Design review of an antibody Fv against YqfC

The starting design is an antibody Fv whose heavy chain (HC) makes most of the contacts with YqfC from Bacillota, with the light chain (LC) touching one edge. Structures and binding changes here are a computational model's predictions, not observations.

Target: MPSLKNLIGAVVDLPRDLVLNLPRITLVGDLQLVIENHRGIEDFDGSYVRIALERGTLVINGDDLTLRSIHADEIVVDGSIKALLFEEDANDR

Starting design: VH: QVQLQQSGAELMKPGASVKISCKATGYISKRNSSEWVKQRPGHGLEWIGEIFFRTGRIHYNEKFKGKATFTADKSSNTAYMQLSSLTSEDSAVYYCARKVFEDYHAKYYWGQGTSVTVSS VL: DIKMTQSPSSMYASLGERVTITCKASQDILKFLNWFQQKPGKSPKTLIYRADNLGDGVPSRFSGSGSGQDYSLTISSLEYEDMGIYYCLQNLIQPSTFGSGTKLEIK

Computed backbone of the complex, before any changes:
Amino acid sequence: MPSLKNLIGAVVDLPRDLVLNLPRITLVGDLQLVIENHRGIEDFDGSYVRIALERGTLVINGDDLTLRSIHADEIVVDGSIKALLFEEDANDR
Amino acid sequence: QVQLQQSGAELMKPGASVKISCKATGYISKRNSSEWVKQRPGHGLEWIGEIFFRTGRIHYNEKFKGKATFTADKSSNTAYMQLSSLTSEDSAVYYCARKVFEDYHAKYYWGQGTSVTVSS
Amino acid sequence: DIKMTQSPSSMYASLGERVTITCKASQDILKFLNWFQQKPGKSPKTLIYRADNLGDGVPSRFSGSGSGQDYSLTISSLEYEDMGIYYCLQNLIQPSTFGSGTKLEIK
Repeated sequence: MPSLKNLIGAVVDLPRDLVLNLPRITLVGDLQLVIENHRGIEDFDGSYVRIALERGTLVINGDDLTLRSIHADEIVVDGSIKALLFEEDANDR
Repeated sequence: QVQLQQSGAELMKPGASVKISCKATGYISKRNSSEWVKQRPGHGLEWIGEIFFRTGRIHYNEKFKGKATFTADKSSNTAYMQLSSLTSEDSAVYYCARKVFEDYHAKYYWGQGTSVTVSS
Repeated sequence: DIKMTQSPSSMYASLGERVTITCKASQDILKFLNWFQQKPGKSPKTLIYRADNLGDGVPSRFSGSGSGQDYSLTISSLEYEDMGIYYCLQNLIQPSTFGSGTKLEIK
């Protein structure tokens, strides 16, 4: 189960996400993730999804992950979601 | 602009292995993969799989698991595909493509192809 | 695997004609559809990516459209240099799969 703190953060609309173009992530339990302000999908399979962000990457680990919809405004991921990780962009310099 | 250079044509004996290289030059977004495609004369195109340079993740078409092996060298910006236990059915032109992810979209850049001929 | 049904398998058209080639996916591919052109003895060349974005250096007479399962490539006014084989490719779900190709010949 995701922590209560993470769920609360995903529901709250912070002013900074409008100014800084931050991702807005909403979880429906551990069964669905909706993300707005994304930069598209880099890679995925049934256990792993990488979503590009303005800064960095959102990594979703789970089971039976599928992409229900992909729009310019949002991506919807269905499945058994087990972990979310924010990775910073690695500098290739 | 991204340009891809593949290694030259190969004439091989059955049972041997061959390693094809694909070097990219020019600017490439760090979000990219190298994909491999097989084309036999008179046949369409078959996707063999892909390798992501940044993460090292690999996806193989199940049809080619055990036949193809991918590696990548980030420092030389070169992807490799090894084909093992060659048979006449492996005779084909093999293309590499670089799938480059910019913002929301992925775009393909193609190499010139490498002909592999497996003699009897 | 996602099946890509490409139509027609071949066609003849006259210079200046409007040409349309279609691909139908066996399921929704969310516009993860690419179009390539291959001339004899040459590697594929990217024409369209993500259903409707024009590839680098591709003439504006080429356009892509579609959503869901149904996609089209259109050449607004056929030119001699457009002869070749056209392939669609879905790249949403591995394995990525190509259409069987459309051979375009000029009368």

Numbering is sequential along each chain, and residues without an HC or LC label belong to the target. HC Lys30, Arg31, Arg54 and Arg57 form salt bridges across an acidic surface comprising Glu42, Asp43, Asp45 and Asp89. HC Phe101 and Tyr104 lie against the loop around Arg39, while LC Leu30 and Phe32 meet Ile70. Each design is built on and compared with the reference, the best design so far.

The first mutation, HC p.Arg31Tyr, replaces an arginine that pairs with Glu42 and Asp89 and hydrogen-bonds to Thr57 and the Gly56 backbone. The predicted effect is strongly negative, and no reliable pose emerges. Tyrosine probably gives up the salt bridges without gaining enough in return.

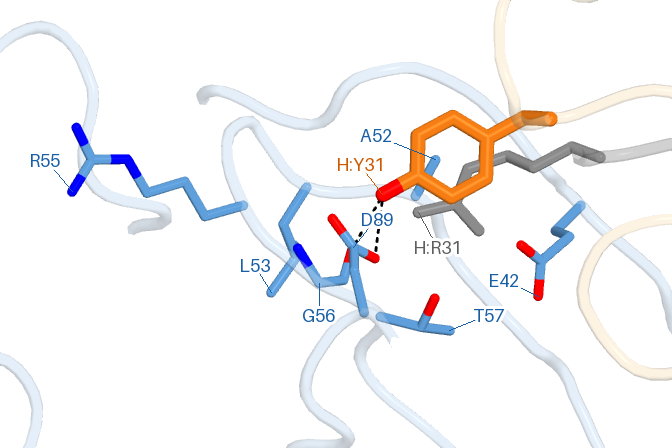
HC p.Arg31Tyr near Glu42 and Asp89, with the old side chain gray, the new one orange and target residues blue. These views use one predicted model apiece and draw its polar contacts as dashes; the text counts only contacts that most of the models share.

HC p.Arg31Tyr + HC p.Glu102Asp + LC p.Leu30Tyr changes that arginine again, along with a glutamate lacking steady contacts and a leucine against Ser69 and Ile70. The design is far inferior by the score, its placement uncertain. HC Tyr31 could account for this alone, so little is learned about the other two.

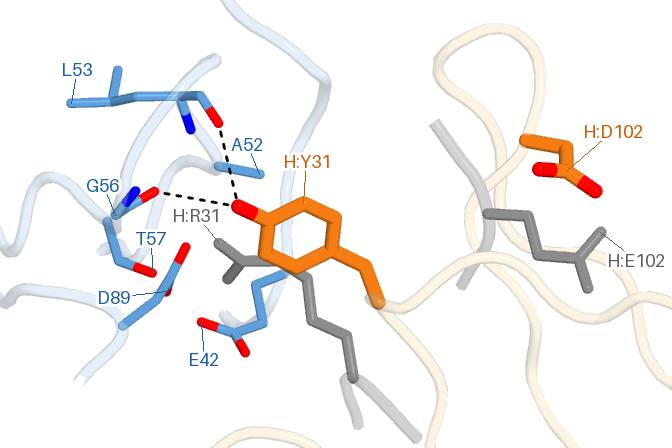
HC p.Arg31Tyr and HC p.Glu102Asp, with Glu42, Thr57 and Asp89.

In HC p.His59Arg + HC p.Phe101Tyr + LC p.Leu30Phe, the outgoing histidine hydrogen-bonds to Asp43, the phenylalanine covers Arg39 through Ile41, and the leucine touches Ser69 and Ile70. The predicted effect is negative. All three replacements are larger and may crowd the interface, but there is no dependable pose to check.

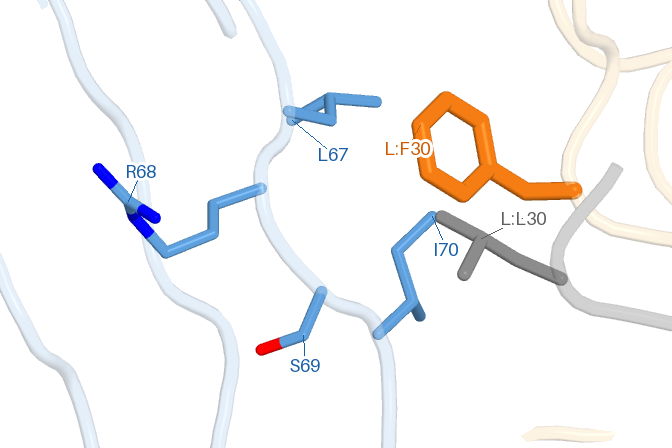
LC p.Leu30Phe beside Leu67, Arg68, Ser69 and Ile70.

LC p.Gln94Tyr alters a residue that only grazes Asp43 and Phe44. By the score it is much inferior, and the model cannot settle on a complex. A broad, rigid ring may not fit where the flexible glutamine does.

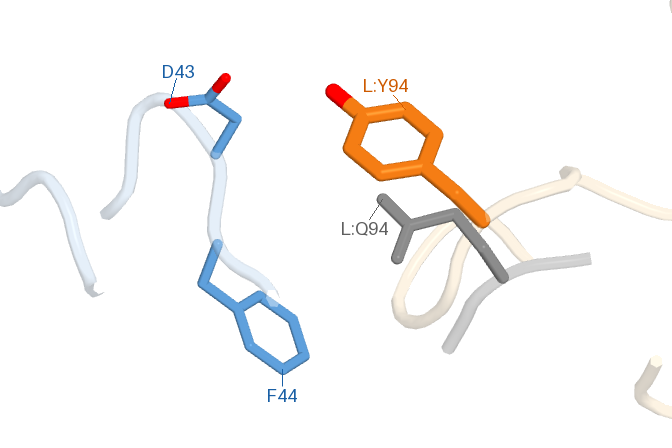
LC p.Gln94Tyr with Asp43 and Phe44.

HC p.Lys30Arg + HC p.His59Asn + HC p.Tyr104Gln replaces the lysine paired with Asp89, the histidine bonded to Asp43, and the tyrosine lying along His38 through Gly40. This design is inferior by the score and has no trustworthy pose. Losing two rings may cost packing, though the mutations cannot be separated.

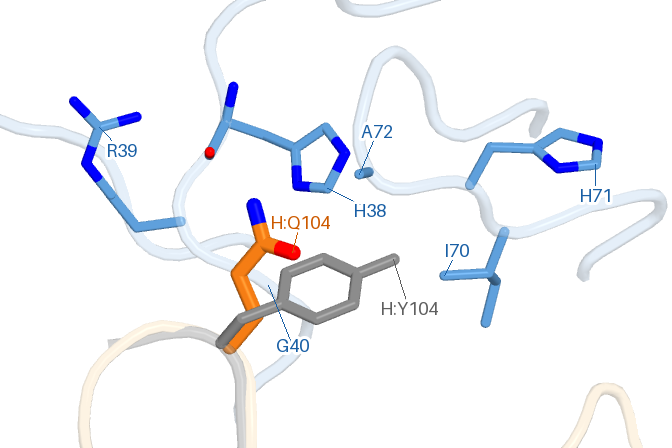
HC p.Tyr104Gln laid onto the reference pose, near His38, Arg39 and His71.

HC p.Arg31Trp + LC p.Ile93Met + LC p.Gln94Val exchanges the arginine bridging Glu42 and Asp89, an isoleucine with no steady partner, and the glutamine skimming Asp43 and Phe44. The predicted effect is positive, and this design becomes the reference. The pose shifts: HC Trp31 rests on Arg39, Leu53 and Glu54 and hydrogen-bonds to the Leu53 backbone, LC Met93 reaches Phe44, and LC Val94 brushes Asp43. HC Lys30 leaves Asp89 for the Glu54 backbone, while HC Arg54 now engages Asp89 and the Gly56 backbone. The new packing plausibly outweighs the lost salt bridges, although this comparison cannot divide the credit.

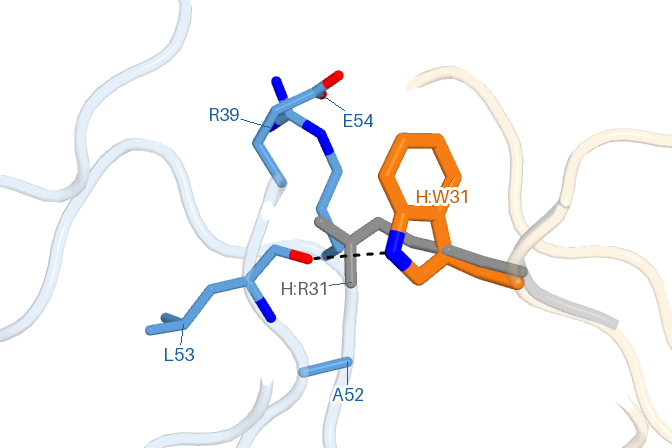
HC p.Arg31Trp near Arg39, Leu53 and Glu54, with the old binder laid onto the new pose.

HC p.His105Gly removes a side chain in only glancing contact with Ala72. The predicted effect is sharply negative, with no convincing placement. So small a contact does not explain this; glycine may loosen the loop carrying HC Phe101 and Tyr104.

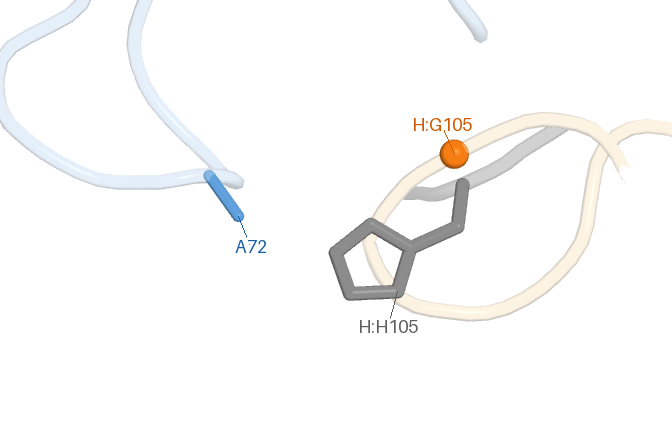
HC p.His105Gly laid onto the reference pose, beside Ala72.

HC p.Phe101Ile + LC p.Leu30Asn + LC p.Leu92Met changes residues that now contact, respectively, Arg39 and Gly40, Leu67 and Arg68, and Phe44. The result is far inferior by the score, and its pose is unresolved. Branched isoleucine may cover the glycine less well than a flat ring, and asparagine sacrifices nonpolar surface; either could contribute.

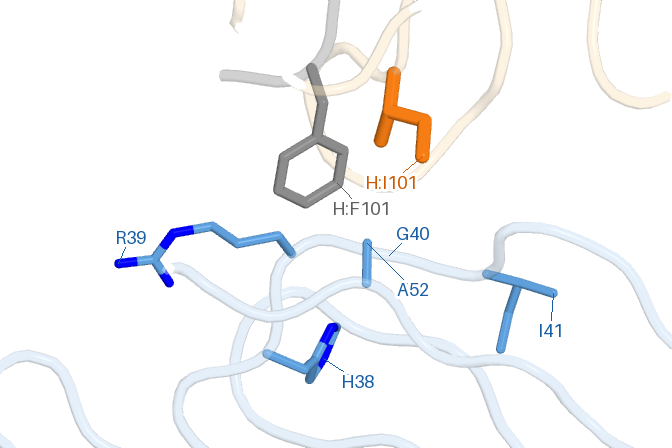
HC p.Phe101Ile with His38, Arg39, Gly40 and Ile41.

HC p.Tyr104Phe takes the hydroxyl off a ring that hydrogen-bonds to Asn37 and nestles among Asn37, His38, Ala72 and Asp73. The predicted effect is about neutral, and the reference keeps tyrosine. Phenylalanine retains the packing without the hydrogen bond, and HC Phe101 gains contact with His38. The hydroxyl therefore seems dispensable.

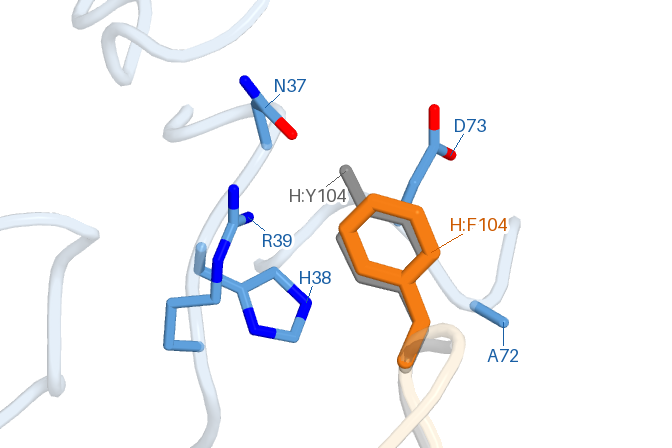
HC p.Tyr104Phe among Asn37, His38, Ala72 and Asp73.

HC p.Arg54Tyr + LC p.Leu30Ser + LC p.Met93Ile replaces the arginine paired with Glu42 and Asp89, the leucine against Leu67 and Arg68, and the methionine on Phe44. By the score the design is greatly inferior. The model offers no firm pose, and the loss of charge in an acidic patch is one plausible cause.

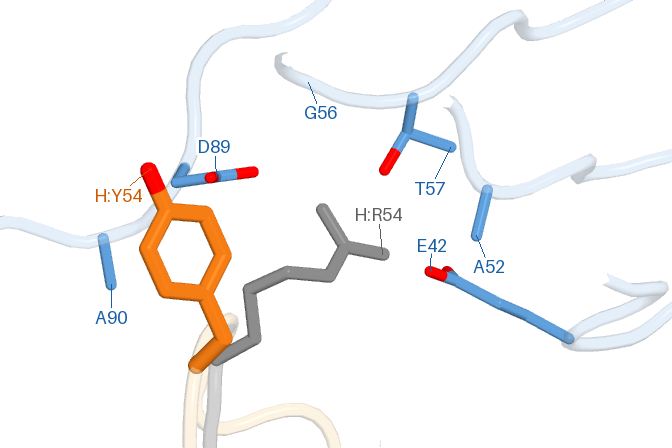
HC p.Arg54Tyr laid onto the reference pose, near Glu42, Thr57 and Asp89.

With HC p.Trp31Tyr + HC p.His105Tyr + LC p.Met93Ile, the affected contacts are tryptophan's with Arg39, Leu53 and Glu54, histidine's light touch on Ala72, and methionine's with Phe44. The predicted effect is heavily negative, leaving the binding mode unclear. Every design with HC Tyr31 has fared poorly, suggesting that aromatic character alone is insufficient there.

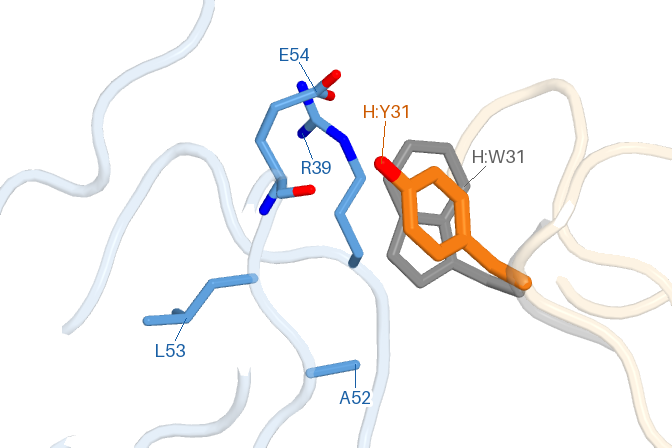
HC p.Trp31Tyr laid onto the reference pose, with Arg39, Leu53 and Glu54.

HC p.Trp31Arg restores the starting residue in place of the indole bonded to the Leu53 backbone, keeping LC Met93 and Val94. It is inferior by the score. The pose shifts again, with arginine regaining Glu42 and Asp89 and HC Lys30 returning to Asp89, while HC Arg54 loses its Gly56 bond and its packing on Asp89. This isolates a benefit from tryptophan, perhaps because it both packs against the Leu53 loop and leaves the acidic site to HC Arg54. Arginine also sits close to the like-charged Arg50.

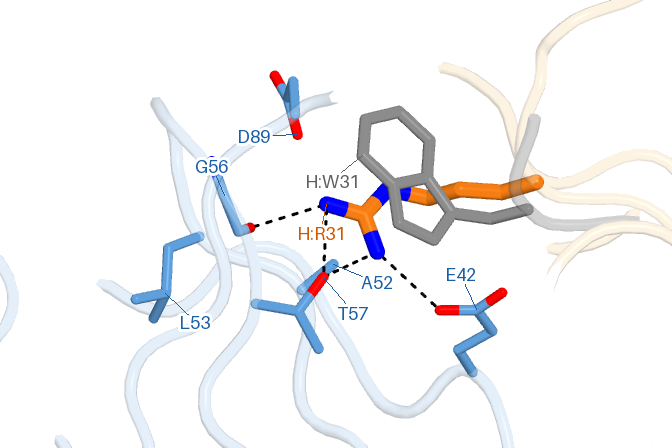
HC p.Trp31Arg near Glu42, Gly56 and Asp89, with the old binder laid onto the new pose.

HC p.Arg57Trp + HC p.Phe101Tyr + HC p.Tyr104Val changes an arginine that pairs with Asp43 beside Arg50, plus the rings on the Arg39 loop and the Asn37 patch. A large negative effect is predicted, and the complex is poorly defined. Any relief from repulsion by Arg50 may be outweighed by losing a salt bridge and the ring at HC 104.

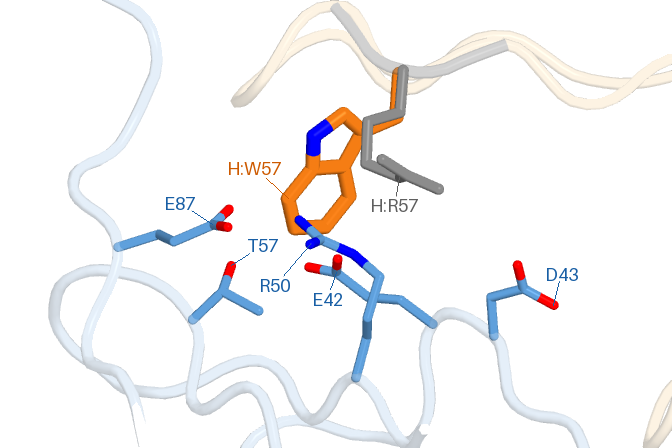
HC p.Arg57Trp laid onto the reference pose, near Asp43 and Arg50.

HC p.Thr55Ile + HC p.Arg57Lys + HC p.Phe101Met involves a threonine just reaching Glu42, Thr57 and Ala90, the arginine on Asp43, and the phenylalanine over Arg39 and Gly40. The design proves far inferior by the score, without a credible pose. Charge is conserved, so altered shape is a likelier cause, though the responsible position is unknown.

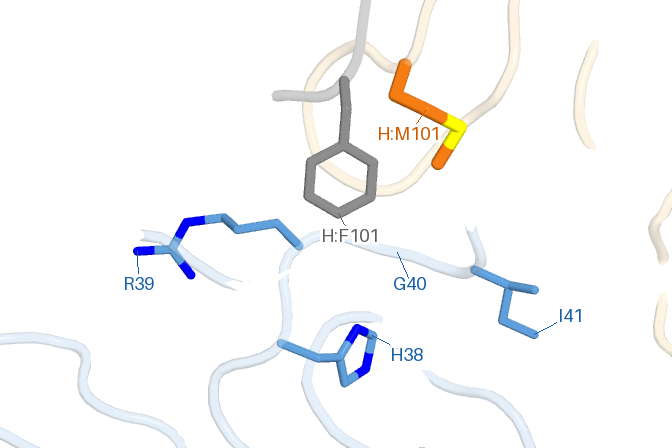
HC p.Phe101Met with His38, Arg39, Gly40 and Ile41.

HC p.Lys30His + HC p.Trp31Met + LC p.Leu30Tyr replaces the residues bonded to the Glu54 and Leu53 backbones, and the leucine on Leu67 and Arg68. The predicted effect is very negative, and the model is unsure where the Fv sits. Methionine lacks the indole's broad face and hydrogen-bond donor, which may explain part of the loss.

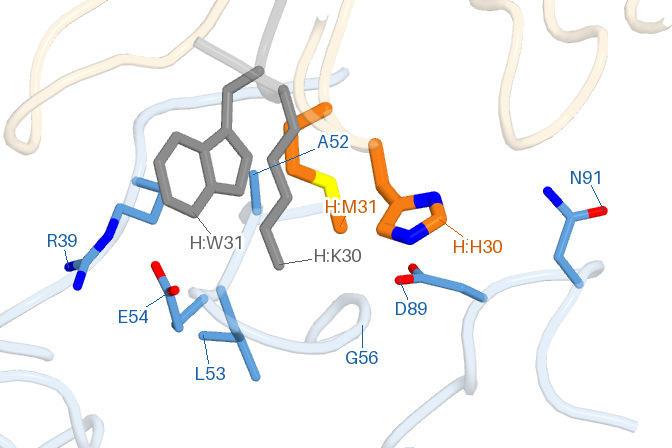
HC p.Trp31Met and HC p.Lys30His, with Arg39, Leu53 and Glu54.

LC p.Val94Lys changes a residue that scarcely reaches Asp43. The design is superior by the score and becomes the reference. Lysine hydrogen-bonds to the Glu42 backbone, and HC Phe52 gains packing on Glu42. A slender, flexible chain probably reaches where valine cannot, without tyrosine's bulk, and its charge may suit the acidic surroundings even without a salt bridge.

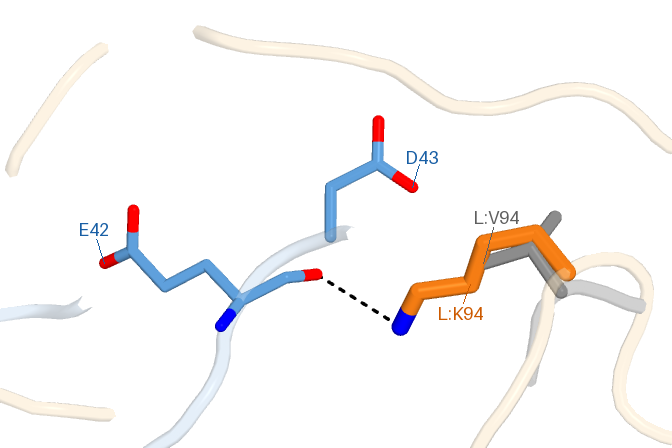
LC p.Val94Lys beside Glu42 and Asp43.

HC p.Arg54Tyr, now on its own, replaces the arginine that bridges Glu42 and Asp89 and hydrogen-bonds to Thr57 and the Gly56 and Ala90 backbones. The predicted effect is strongly negative, so arginine stays. Tyrosine packs against Asp89 and hydrogen-bonds to it but loses the rest. A neutral hydroxyl apparently cannot replace a charged group serving several partners.

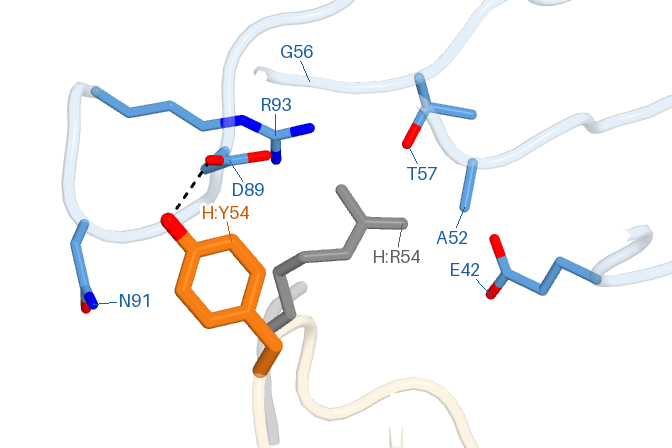
HC p.Arg54Tyr near Glu42, Gly56, Thr57 and Asp89.

The best design overall carries HC p.Arg31Trp + LC p.Ile93Met + LC p.Gln94Lys. It is far superior to the start by the score, and its predicted interface is moderately confident.

Final design: VH: QVQLQQSGAELMKPGASVKISCKATGYISKWNSSEWVKQRPGHGLEWIGEIFFRTGRIHYNEKFKGKATFTADKSSNTAYMQLSSLTSEDSAVYYCARKVFEDYHAKYYWGQGTSVTVSS VL: DIKMTQSPSSMYASLGERVTITCKASQDILKFLNWFQQKPGKSPKTLIYRADNLGDGVPSRFSGSGSGQDYSLTISSLEYEDMGIYYCLQNLMKPSTFGSGTKLEIK

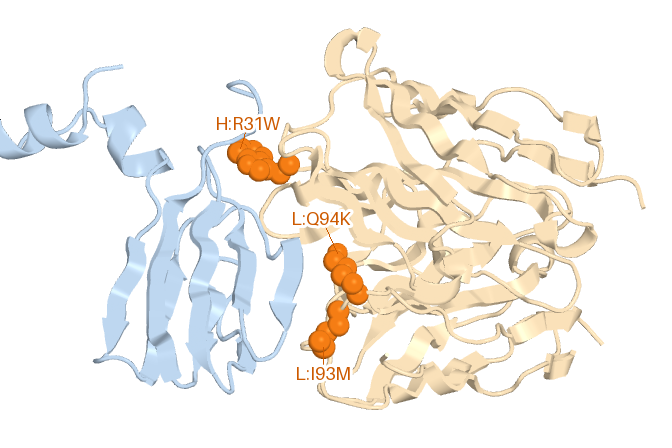
The whole final complex, with the target pale blue, the binder pale orange and side chains that differ from the start as orange spheres.

Against YqfC, the predictions favor positive charge on the acidic surface, flanked by aromatic packing on the loops. Single mutations support arginine at HC 54 for Glu42 and Asp89, tryptophan at HC 31 for Arg39 and the Leu53 loop, and lysine at LC 94 for the Glu42 backbone. HC 104 accepts either tyrosine or phenylalanine. HC Phe101 over Arg39 and Gly40, HC Arg57 and His59 at Asp43, HC Lys30 at Glu54, LC Leu30 on Leu67 and Arg68, and LC Met93 on Phe44 also look worth keeping, though they were changed only in combinations. The predictions disfavor tyrosine at HC 31, HC 54 or LC 94 and glycine at HC 105, and they caution against assuming that a residue with little target contact is free to change.